# Mutating a minibinder against ribosomal protein L23

The target is protein L23 of the 50S ribosomal subunit from Apibacter, or possibly one domain of it.

Target sequence: MSVLVRPIISEKANDVAEKRNRFTFLVNPRASKAEIKRAVEQAYGVQVTAVRTLISAPVVKTKYTKTGLQVAKSNKLKKAMVDVKEGQAIDVFGTI

The starting design is an 84-residue helical minibinder: SDLPDYLELLVNAFAFGEPEDREYIMERILRHWAKKQGISFIEALRFFRDLFERLANDPKVPPDIRRLFRIMIKVADRLIKKHQ

A model of the two together, with the target as the first chain:
């Protein structure tokens, strides 16, 4: 499993995100802060100034099946808060 | 591009996010989906509210995720009342 899985929407247009330019990701639970920094910088072309990691928990996966919409738990992922250089941004909808 | 991706984004944002951010999370995701579908925000809210209700009562959905859907119904109802 790669280091970076995807960004998630968190925190209401929050002062923290604007002040620190902070974005939230679900990442490989075994990824180090250094690996997360490199993966985000490579994937989005931004400069990462800080990484903080938080909980690991099973993620929810959804998919269409022949019997309808399936909702299930999947592998554990880790929540990471990533600060990027002022003036840079990450499009959280870009992966949909 | 479609419903499963938006539902997955929403459910995981609720699961990993803070309770105080829930209205913001739902509004941002559903406004984005509504625009892509060519419908109003209120129409998207009503559509997802019905979906949350079905999934909250679906025994194939894990119990803790069914509980999240019940929370999402309440958040959707608050947003519907605010934007009706």
């Amino acid at each position: 499993m790669s280091v970076l899985v995807r960004p998630i929407i968190s925190e209401k247009a929050n002062d923290v995100a604007e002040k620190r330019n902070r974005f939230t990701f679900l990442v490989n639970p075994r990824a180090s802060k250094a690996e997360i920094k490199r993966a985000v910088e490579q994937a989005y072309g931004v400069q990462v100034t800080a990484v903080r990691t938080l909980i690991s928990a099973p993620v929810v996966k959804t998919k269409y099946t022949k019997t309808g919409l399936q909702v299930a738990k999947s592998n554990k992922l880790k929540k990471a808060m990533v600060d990027v250089k002022e003036g840079q941004a990450i499009d959280v909808f870009g992966t949909i | 591009s479609d419903l499963p991706d938006y539902l997955e984004l929403l459910v995981n944002a609720f699961a990993f996010g803070e309770p105080e951010d829930r209205e913001y999370i739902m509004e941002r995701i559903l406004r984005h989906w509504a625009k892509k579908q060519g419908i109003s925000f209120i129409e998207a809210l009503r559509f997802f509210r019905d979906l949350f209700e079905r999934l909250a009562n679906d025994p194939k959905v894990p119990p803790d995720i069914r509980r999240l859907f019940r929370i999402m119904i309440k958040v959707a109802d608050r947003l519907i009342k605010k934007h009706q």

The site on the target combines strands and loops. The strands supply Arg6, Leu26, much of the stretch from Ile55 to Lys73, and Lys79, while the loops supply Ile8 through Glu11, Val92, Phe93 and Ile96. Each round mutates the binder and compares the result with the best design so far. All structures and outcomes here come from computer predictions of the interface, not from measurements.

## Round 1: alanine 13 to serine

Predicted affinity increases. In the binder's first helix, Ala13 only grazes the target's Ile9, whereas serine rests against that residue and hydrogen-bonds to its backbone. The hydroxyl probably helps by supplying a polar partner while adding little bulk. Ser13 is carried forward.

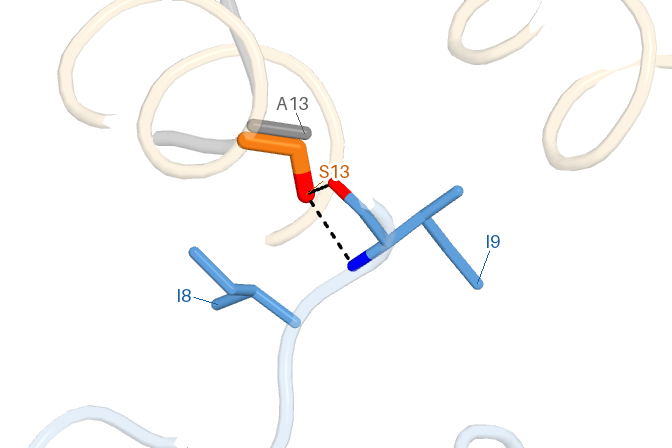
Alanine 13 to serine beside the target's Ile8 and Ile9, with the old side chain in gray, the new one in orange and target residues in blue. Only one of the repeated predictions is pictured each time, with dashes for its possible hydrogen bonds; the text goes by what most predictions agree on, which may be fewer bonds.

## Round 2: aspartate 5 to glutamate, isoleucine 25 to tryptophan

This pair is predicted to diminish binding. Position 5, in the first helix, touches the target's Ile96 with either acid. In the second helix, Trp25 keeps isoleucine's contact with target Ile9 and trades packing against Ser10 for a backbone hydrogen bond. The binder's Ser13 switches its hydrogen bond from target Ile9 to Ile8, suggesting that the large ring disturbs its neighbors.

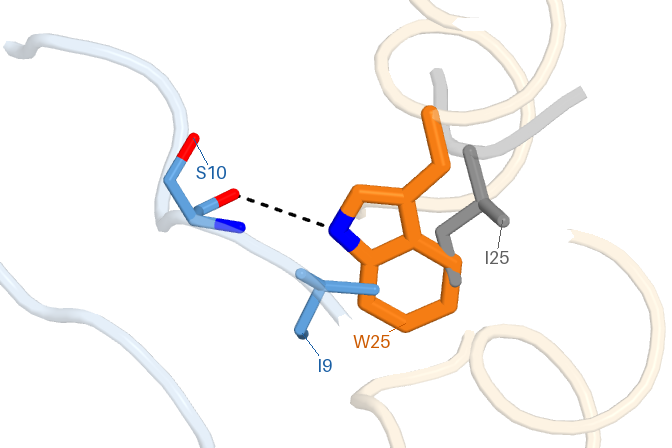
Isoleucine 25 to tryptophan, with the target's Ile9 and Ser10.

## Round 3: serine 13 to isoleucine, isoleucine 25 to tyrosine

Predicted affinity decreases. Ile13 lies against the target's Ile8 and Ile9 but cannot make serine's hydrogen bond. Tyr25 adds bonds to the backbone of target Ser10 and Glu11, while the binder's Tyr24 loses contact with Ile9 and Glu11. The new bonds apparently do not repay these losses.

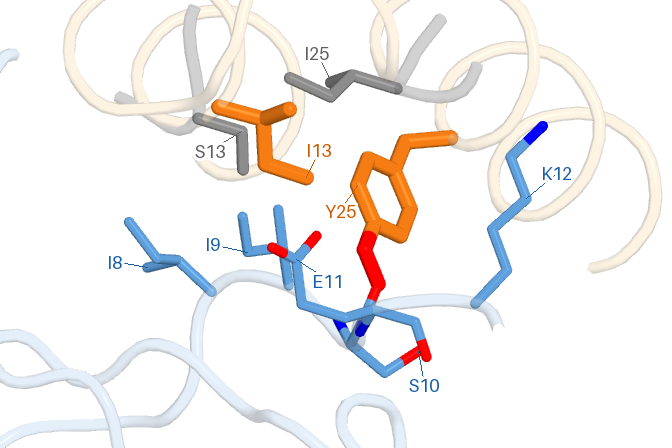
Serine 13 to isoleucine and isoleucine 25 to tyrosine, with target residues Ile8 through Lys12.

## Round 4: alanine 15 to leucine, lysine 36 to arginine

Together these mutations are predicted to boost binding. Neither original residue touches the target consistently. Leu15, in the first helix, now reaches the target's Val60, and Arg36, in the second, hydrogen-bonds to the backbone of target Phe93 and Ile96. Arginine's broad guanidinium group suits backbone carbonyls, though either mutation could account for the gain. Both are kept.

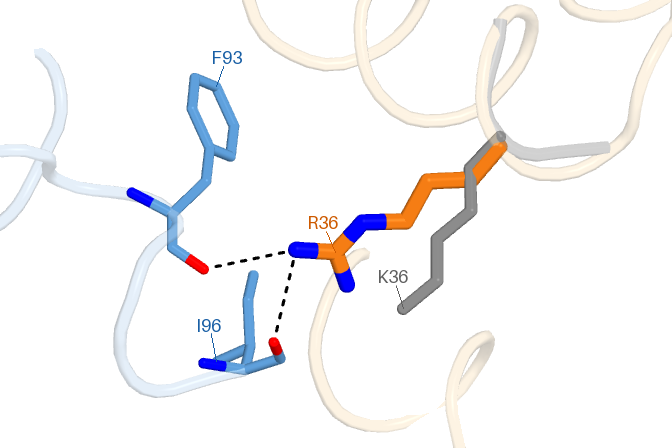
Lysine 36 to arginine, with the target's Phe93 and Ile96.

## Round 5: aspartate 64 to arginine, isoleucine 65 to leucine

Predicted affinity decreases with these changes to the fourth helix. Asp64 forms a salt bridge with the target's Lys73, while arginine finds no lasting contact. Leu65 touches target Val60 and Lys73 just as isoleucine does. Placing a positive charge near the lysine is the likelier cost, and the binder's Pro62 also loses touch with it.

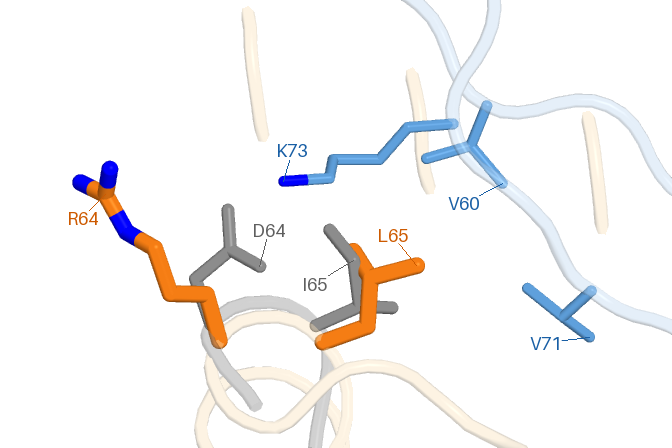
Aspartate 64 to arginine and isoleucine 65 to leucine, with the target's Val60, Val71 and Lys73.

## Round 6: phenylalanine 16 to leucine

Leucine here is predicted to diminish binding. From the first helix, Phe16 spreads across the target's Leu26, Ile55, Ala57, Val59 and Lys79. Leucine retains Leu26 and the main-chain hydrogen bond to Lys79, and picks up target Ile8, but leaves the rest uncovered. This largely hydrophobic patch seems to need a broader side chain.

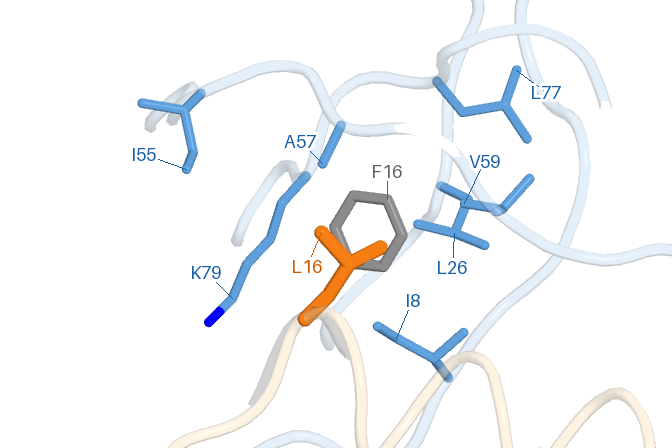
Phenylalanine 16 to leucine, with target residues including Leu26, Ile55, Ala57, Val59 and Lys79.

## Round 7: leucine 9 to glycine

Predicted affinity decreases. Leu9, in the first helix, nestles against the target's Ile8, Val92 and Phe93, and glycine keeps none of these contacts. The binder's Glu8 and Glu18 gain salt bridges to target lysines, apparently too little to replace the hydrophobic packing. Glycine may also loosen the helix.

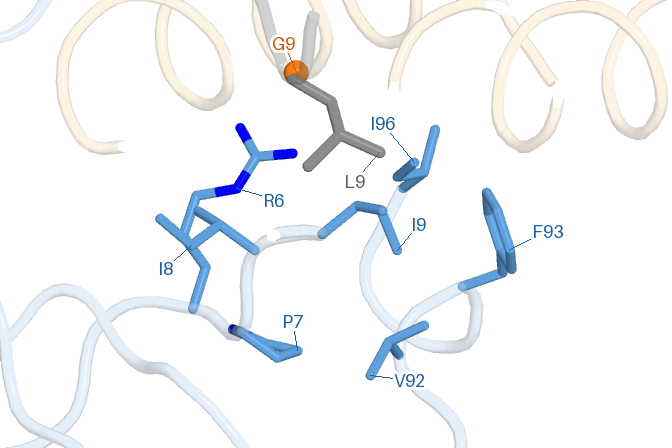
Leucine 9 to glycine, with target residues including Ile8, Val92 and Phe93.

## Round 8: proline 4 to alanine, leucine 51 to methionine

Predicted affinity is essentially unchanged. Near the start of the first helix, Ala4 gives up proline's contacts with the target's Lys63, Tyr64 and Leu69, but still touches Thr62 and hydrogen-bonds to it through the main chain. In the third helix, Met51 meets target Leu69 as leucine does. Neither mutation is adopted.

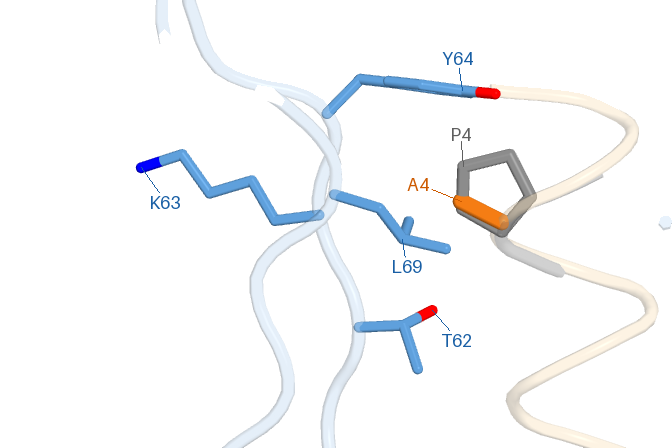
Proline 4 to alanine, with the target's Thr62, Lys63, Tyr64 and Leu69.

## Round 9: leucine 10 to alanine, isoleucine 29 to threonine

The two mutations are predicted to boost binding. Position 10, in the first helix, has no regular target contact before or after. In the second helix, Thr29 only brushes the target's Ile9 and Phe93, which isoleucine packs against. Elsewhere, the binder's Ser1 gains a hydrogen bond to target Tyr64, and Leu15 leaves target Val60. These contacts do not clearly explain the gain. Both mutations join the best design so far.

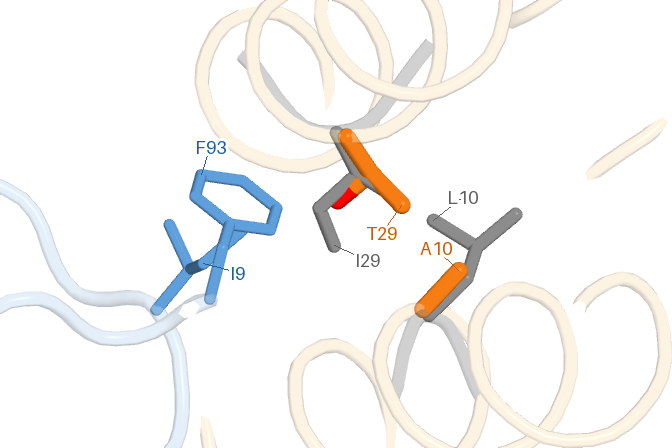
Leucine 10 to alanine and isoleucine 29 to threonine, with the target's Ile9 and Phe93.

## Round 10: serine 13 to tryptophan, valine 61 to phenylalanine

Predicted affinity decreases sharply. Ser13 normally bonds to the backbone of target Ile9, and the binder's loop residue Val61 touches target Val71. The variant cannot be placed reliably on the target, so its contacts are unknown. Crowding by either large ring is plausible.

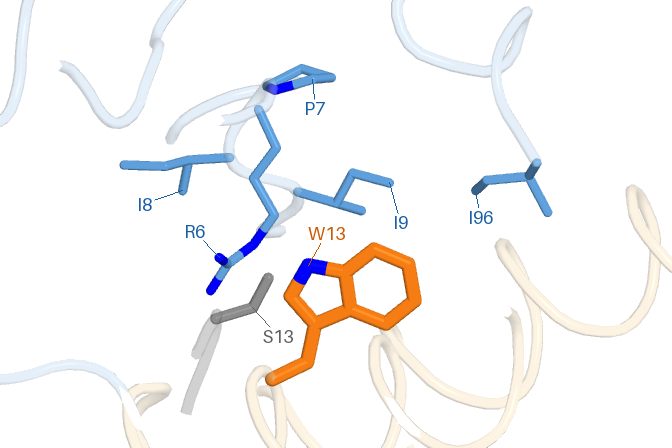
Serine 13 to tryptophan, with the target's Arg6 through Ile9 and Ile96.

## Round 11: glutamate 8 to lysine

This mutation is predicted to diminish binding greatly. Glu8, in the first helix, forms salt bridges with the target's Arg6 and Lys61 and hydrogen-bonds to both the side chain and backbone of Thr62. Lysine still lies against Lys61 and Thr62, but loses those bonds and brings a positive charge close to Arg6. Attraction probably turns into repulsion.

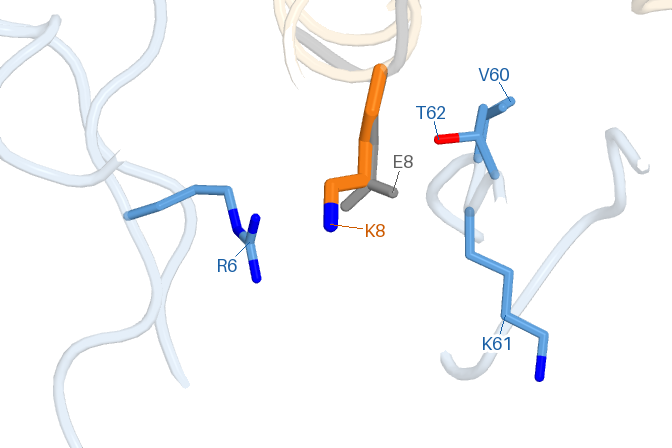
Glutamate 8 to lysine, with the target's Arg6, Val60, Lys61 and Thr62.

## Round 12: aspartate 5 to tyrosine, glutamate 8 to asparagine

Predicted affinity decreases. Tyr5 keeps the contact with target Ile96 and adds a hydrogen bond to the backbone of Val92. Asn8 preserves the bonds to target Thr62 but, being neutral, forms no salt bridges. The binder's Pro4 and Leu7 also part from target Leu69. A milder loss than with lysine fits a role for charge at position 8, although Tyr5 clouds the comparison.

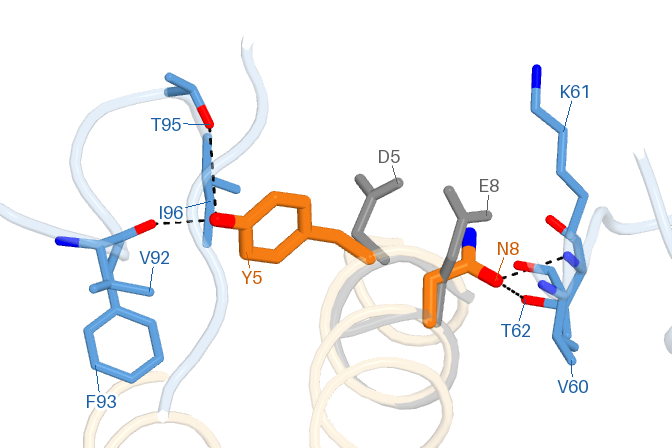
Aspartate 5 to tyrosine and glutamate 8 to asparagine, with target residues including Lys61, Thr62, Val92 and Ile96.

## Round 13: serine 13 to alanine, threonine 29 to isoleucine

Restoring these starting residues is predicted to diminish binding. Ile29 again packs against the target's Ile9 and Phe93, but Ala13 loses the hydrogen bond to Ile9 and makes only glancing contact. This agrees with round 1, though position 29 may contribute too.

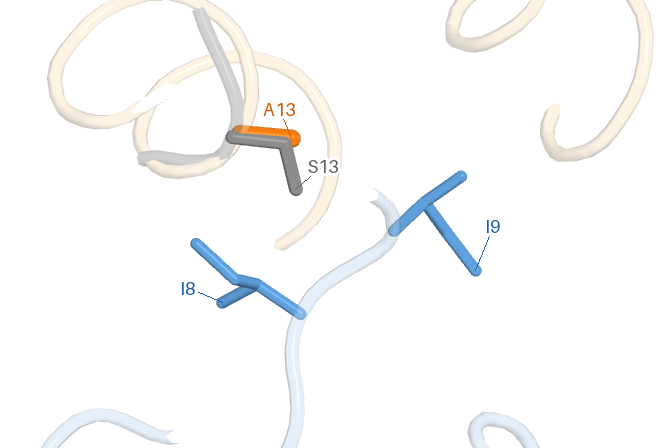
Serine 13 to alanine, with the target's Ile8 and Ile9.

## Round 14: tyrosine 6 to methionine, phenylalanine 16 to serine

A large decrease in affinity is predicted. Met6, in the first helix, retains tyrosine's contacts with the target's Phe93 and Ile96. Ser16 keeps the main-chain bond to target Lys79 but abandons the whole patch around Leu26 and Val59. Given round 6, the missing phenyl ring is the likely main cause.

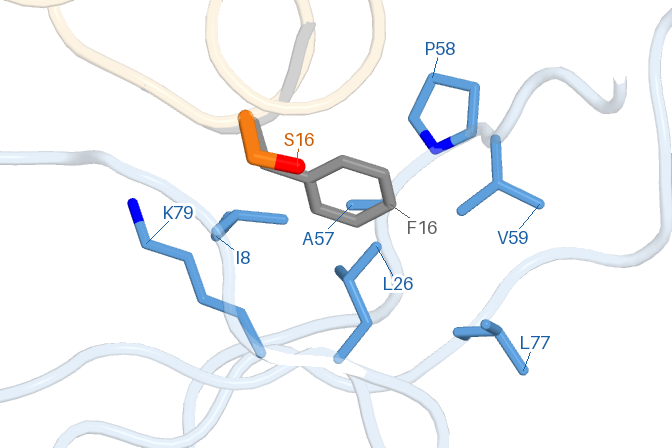
Phenylalanine 16 to serine, with target residues including Leu26, Ala57, Val59 and Lys79.

## Round 15: leucine 7 to aspartate

Predicted affinity decreases steeply. Leu7, in the first helix, sits against the target's Thr62 and Leu69. With aspartate, no dependable binding arrangement emerges. Burying a carboxylate against this fairly nonpolar surface would be costly, which may be the reason.

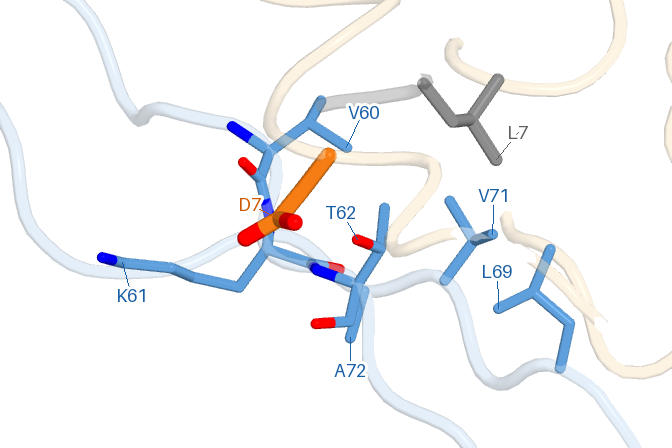
Leucine 7 to aspartate, overlaid on the earlier design's pose, with target residues including Thr62, Leu69 and Val71.

## Round 16: asparagine 12 to serine, aspartate 21 to lysine

These mutations are predicted to diminish binding severely. Asn12, in the first helix, hydrogen-bonds to the backbone of target Val60, a bond that the shorter serine does not make. In the second helix, Lys21 removes aspartate's like-charge pairing with target Glu11, yet hardly touches it and forms no salt bridge. The lost backbone bond is a plausible cause, but is not tested alone.

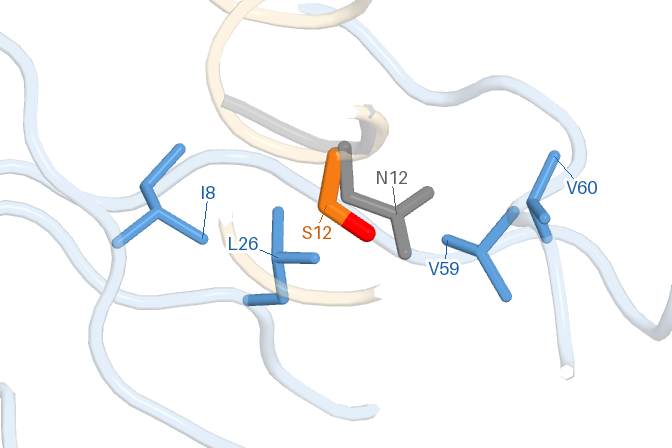
Asparagine 12 to serine, with the target's Ile8, Leu26, Val59 and Val60.

## Round 17: leucine 51 to methionine

On its own, this mutation leaves predicted affinity about the same. Both side chains touch the target's Leu69, and their similar size and hydrophobicity probably make them interchangeable here. Leu51 stays.

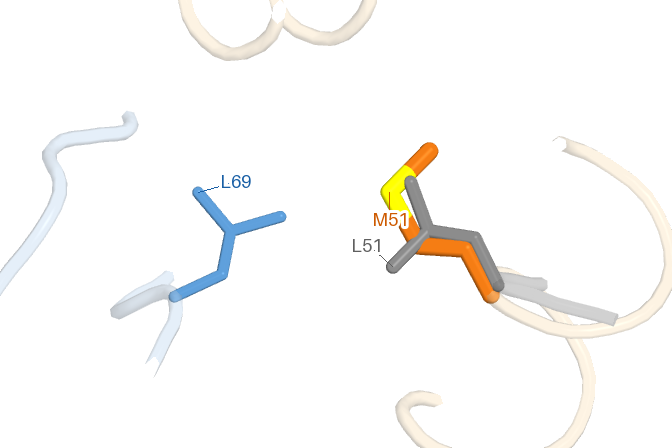
Leucine 51 to methionine, with the target's Leu69.

## Round 18: leucine 9 to phenylalanine, serine 13 to leucine

Predicted affinity decreases greatly. Phe9 keeps the target's Phe93 and reaches Ile96, but loses leucine's contacts with Arg6, Ile8, Ile9 and Val92. Leu13 touches target Ile8 and Ile9 without serine's hydrogen bond. The two larger side chains, a helical turn apart, may fit poorly against this loop.

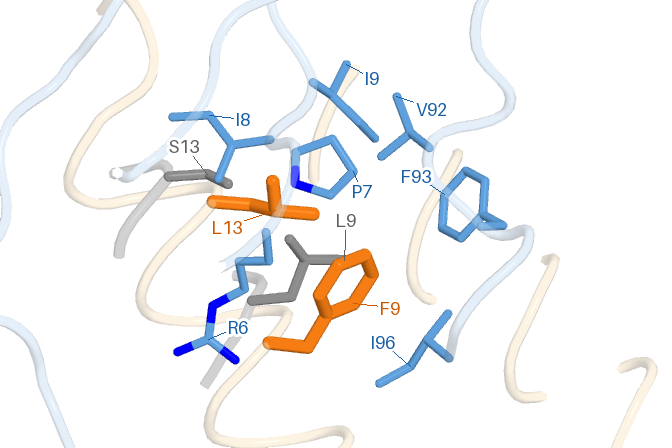
Leucine 9 to phenylalanine and serine 13 to leucine, with target residues including Ile8, Ile9, Val92 and Phe93.

## The final design

The best design overall comes from round 9 and differs from the start by Ala10, Ser13, Leu15, Thr29 and Arg36. Its predicted affinity is far higher than the starting design's, and its interface is modelled with confidence.

Final sequence: SDLPDYLELAVNSFLFGEPEDREYIMERTLRHWAKRQGISFIEALRFFRDLFERLANDPKVPPDIRRLFRIMIKVADRLIKKHQ

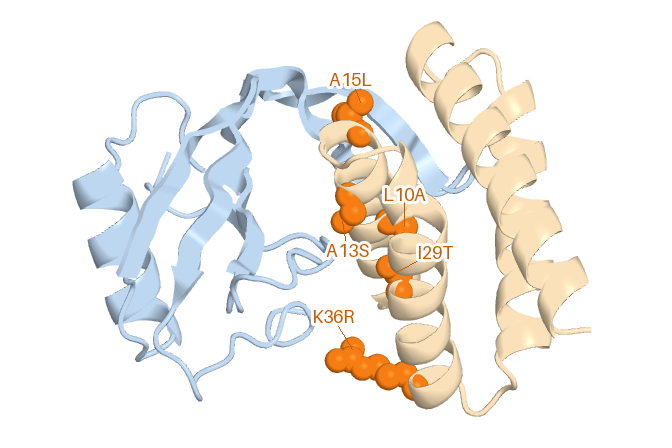
The final complex, with the target in pale blue, the binder in pale orange and side chains that differ from the start as orange spheres.

## What the target wants from a binder

The predictions favor an interface carried mainly by the binder's first helix. Its hydrophobic anchors are Leu7 against the target's Thr62 and Leu69, Leu9 against Ile8, Val92 and Phe93, and a broad aromatic Phe16 over Leu26 and Val59. Among these anchors, the preferred polar residues are an acidic Glu8 facing target Arg6 and Lys61, a small Ser13 bonding to the backbone of Ile9, and probably Asn12 bonding to the backbone of Val60.

Beyond that helix, the predictions lean toward Asp64 opposite target Lys73 and Arg36 near the backbone of Ile96, though both are tested only alongside other mutations. Binder position 51 accepts leucine or methionine.

The predictions argue against a positive charge at binder position 8, an acid at 7, and smaller side chains at 9 or 16. With less certainty, they also disfavor a positive charge at 64, bulky residues at 13 and aromatic rings at 9 or 25.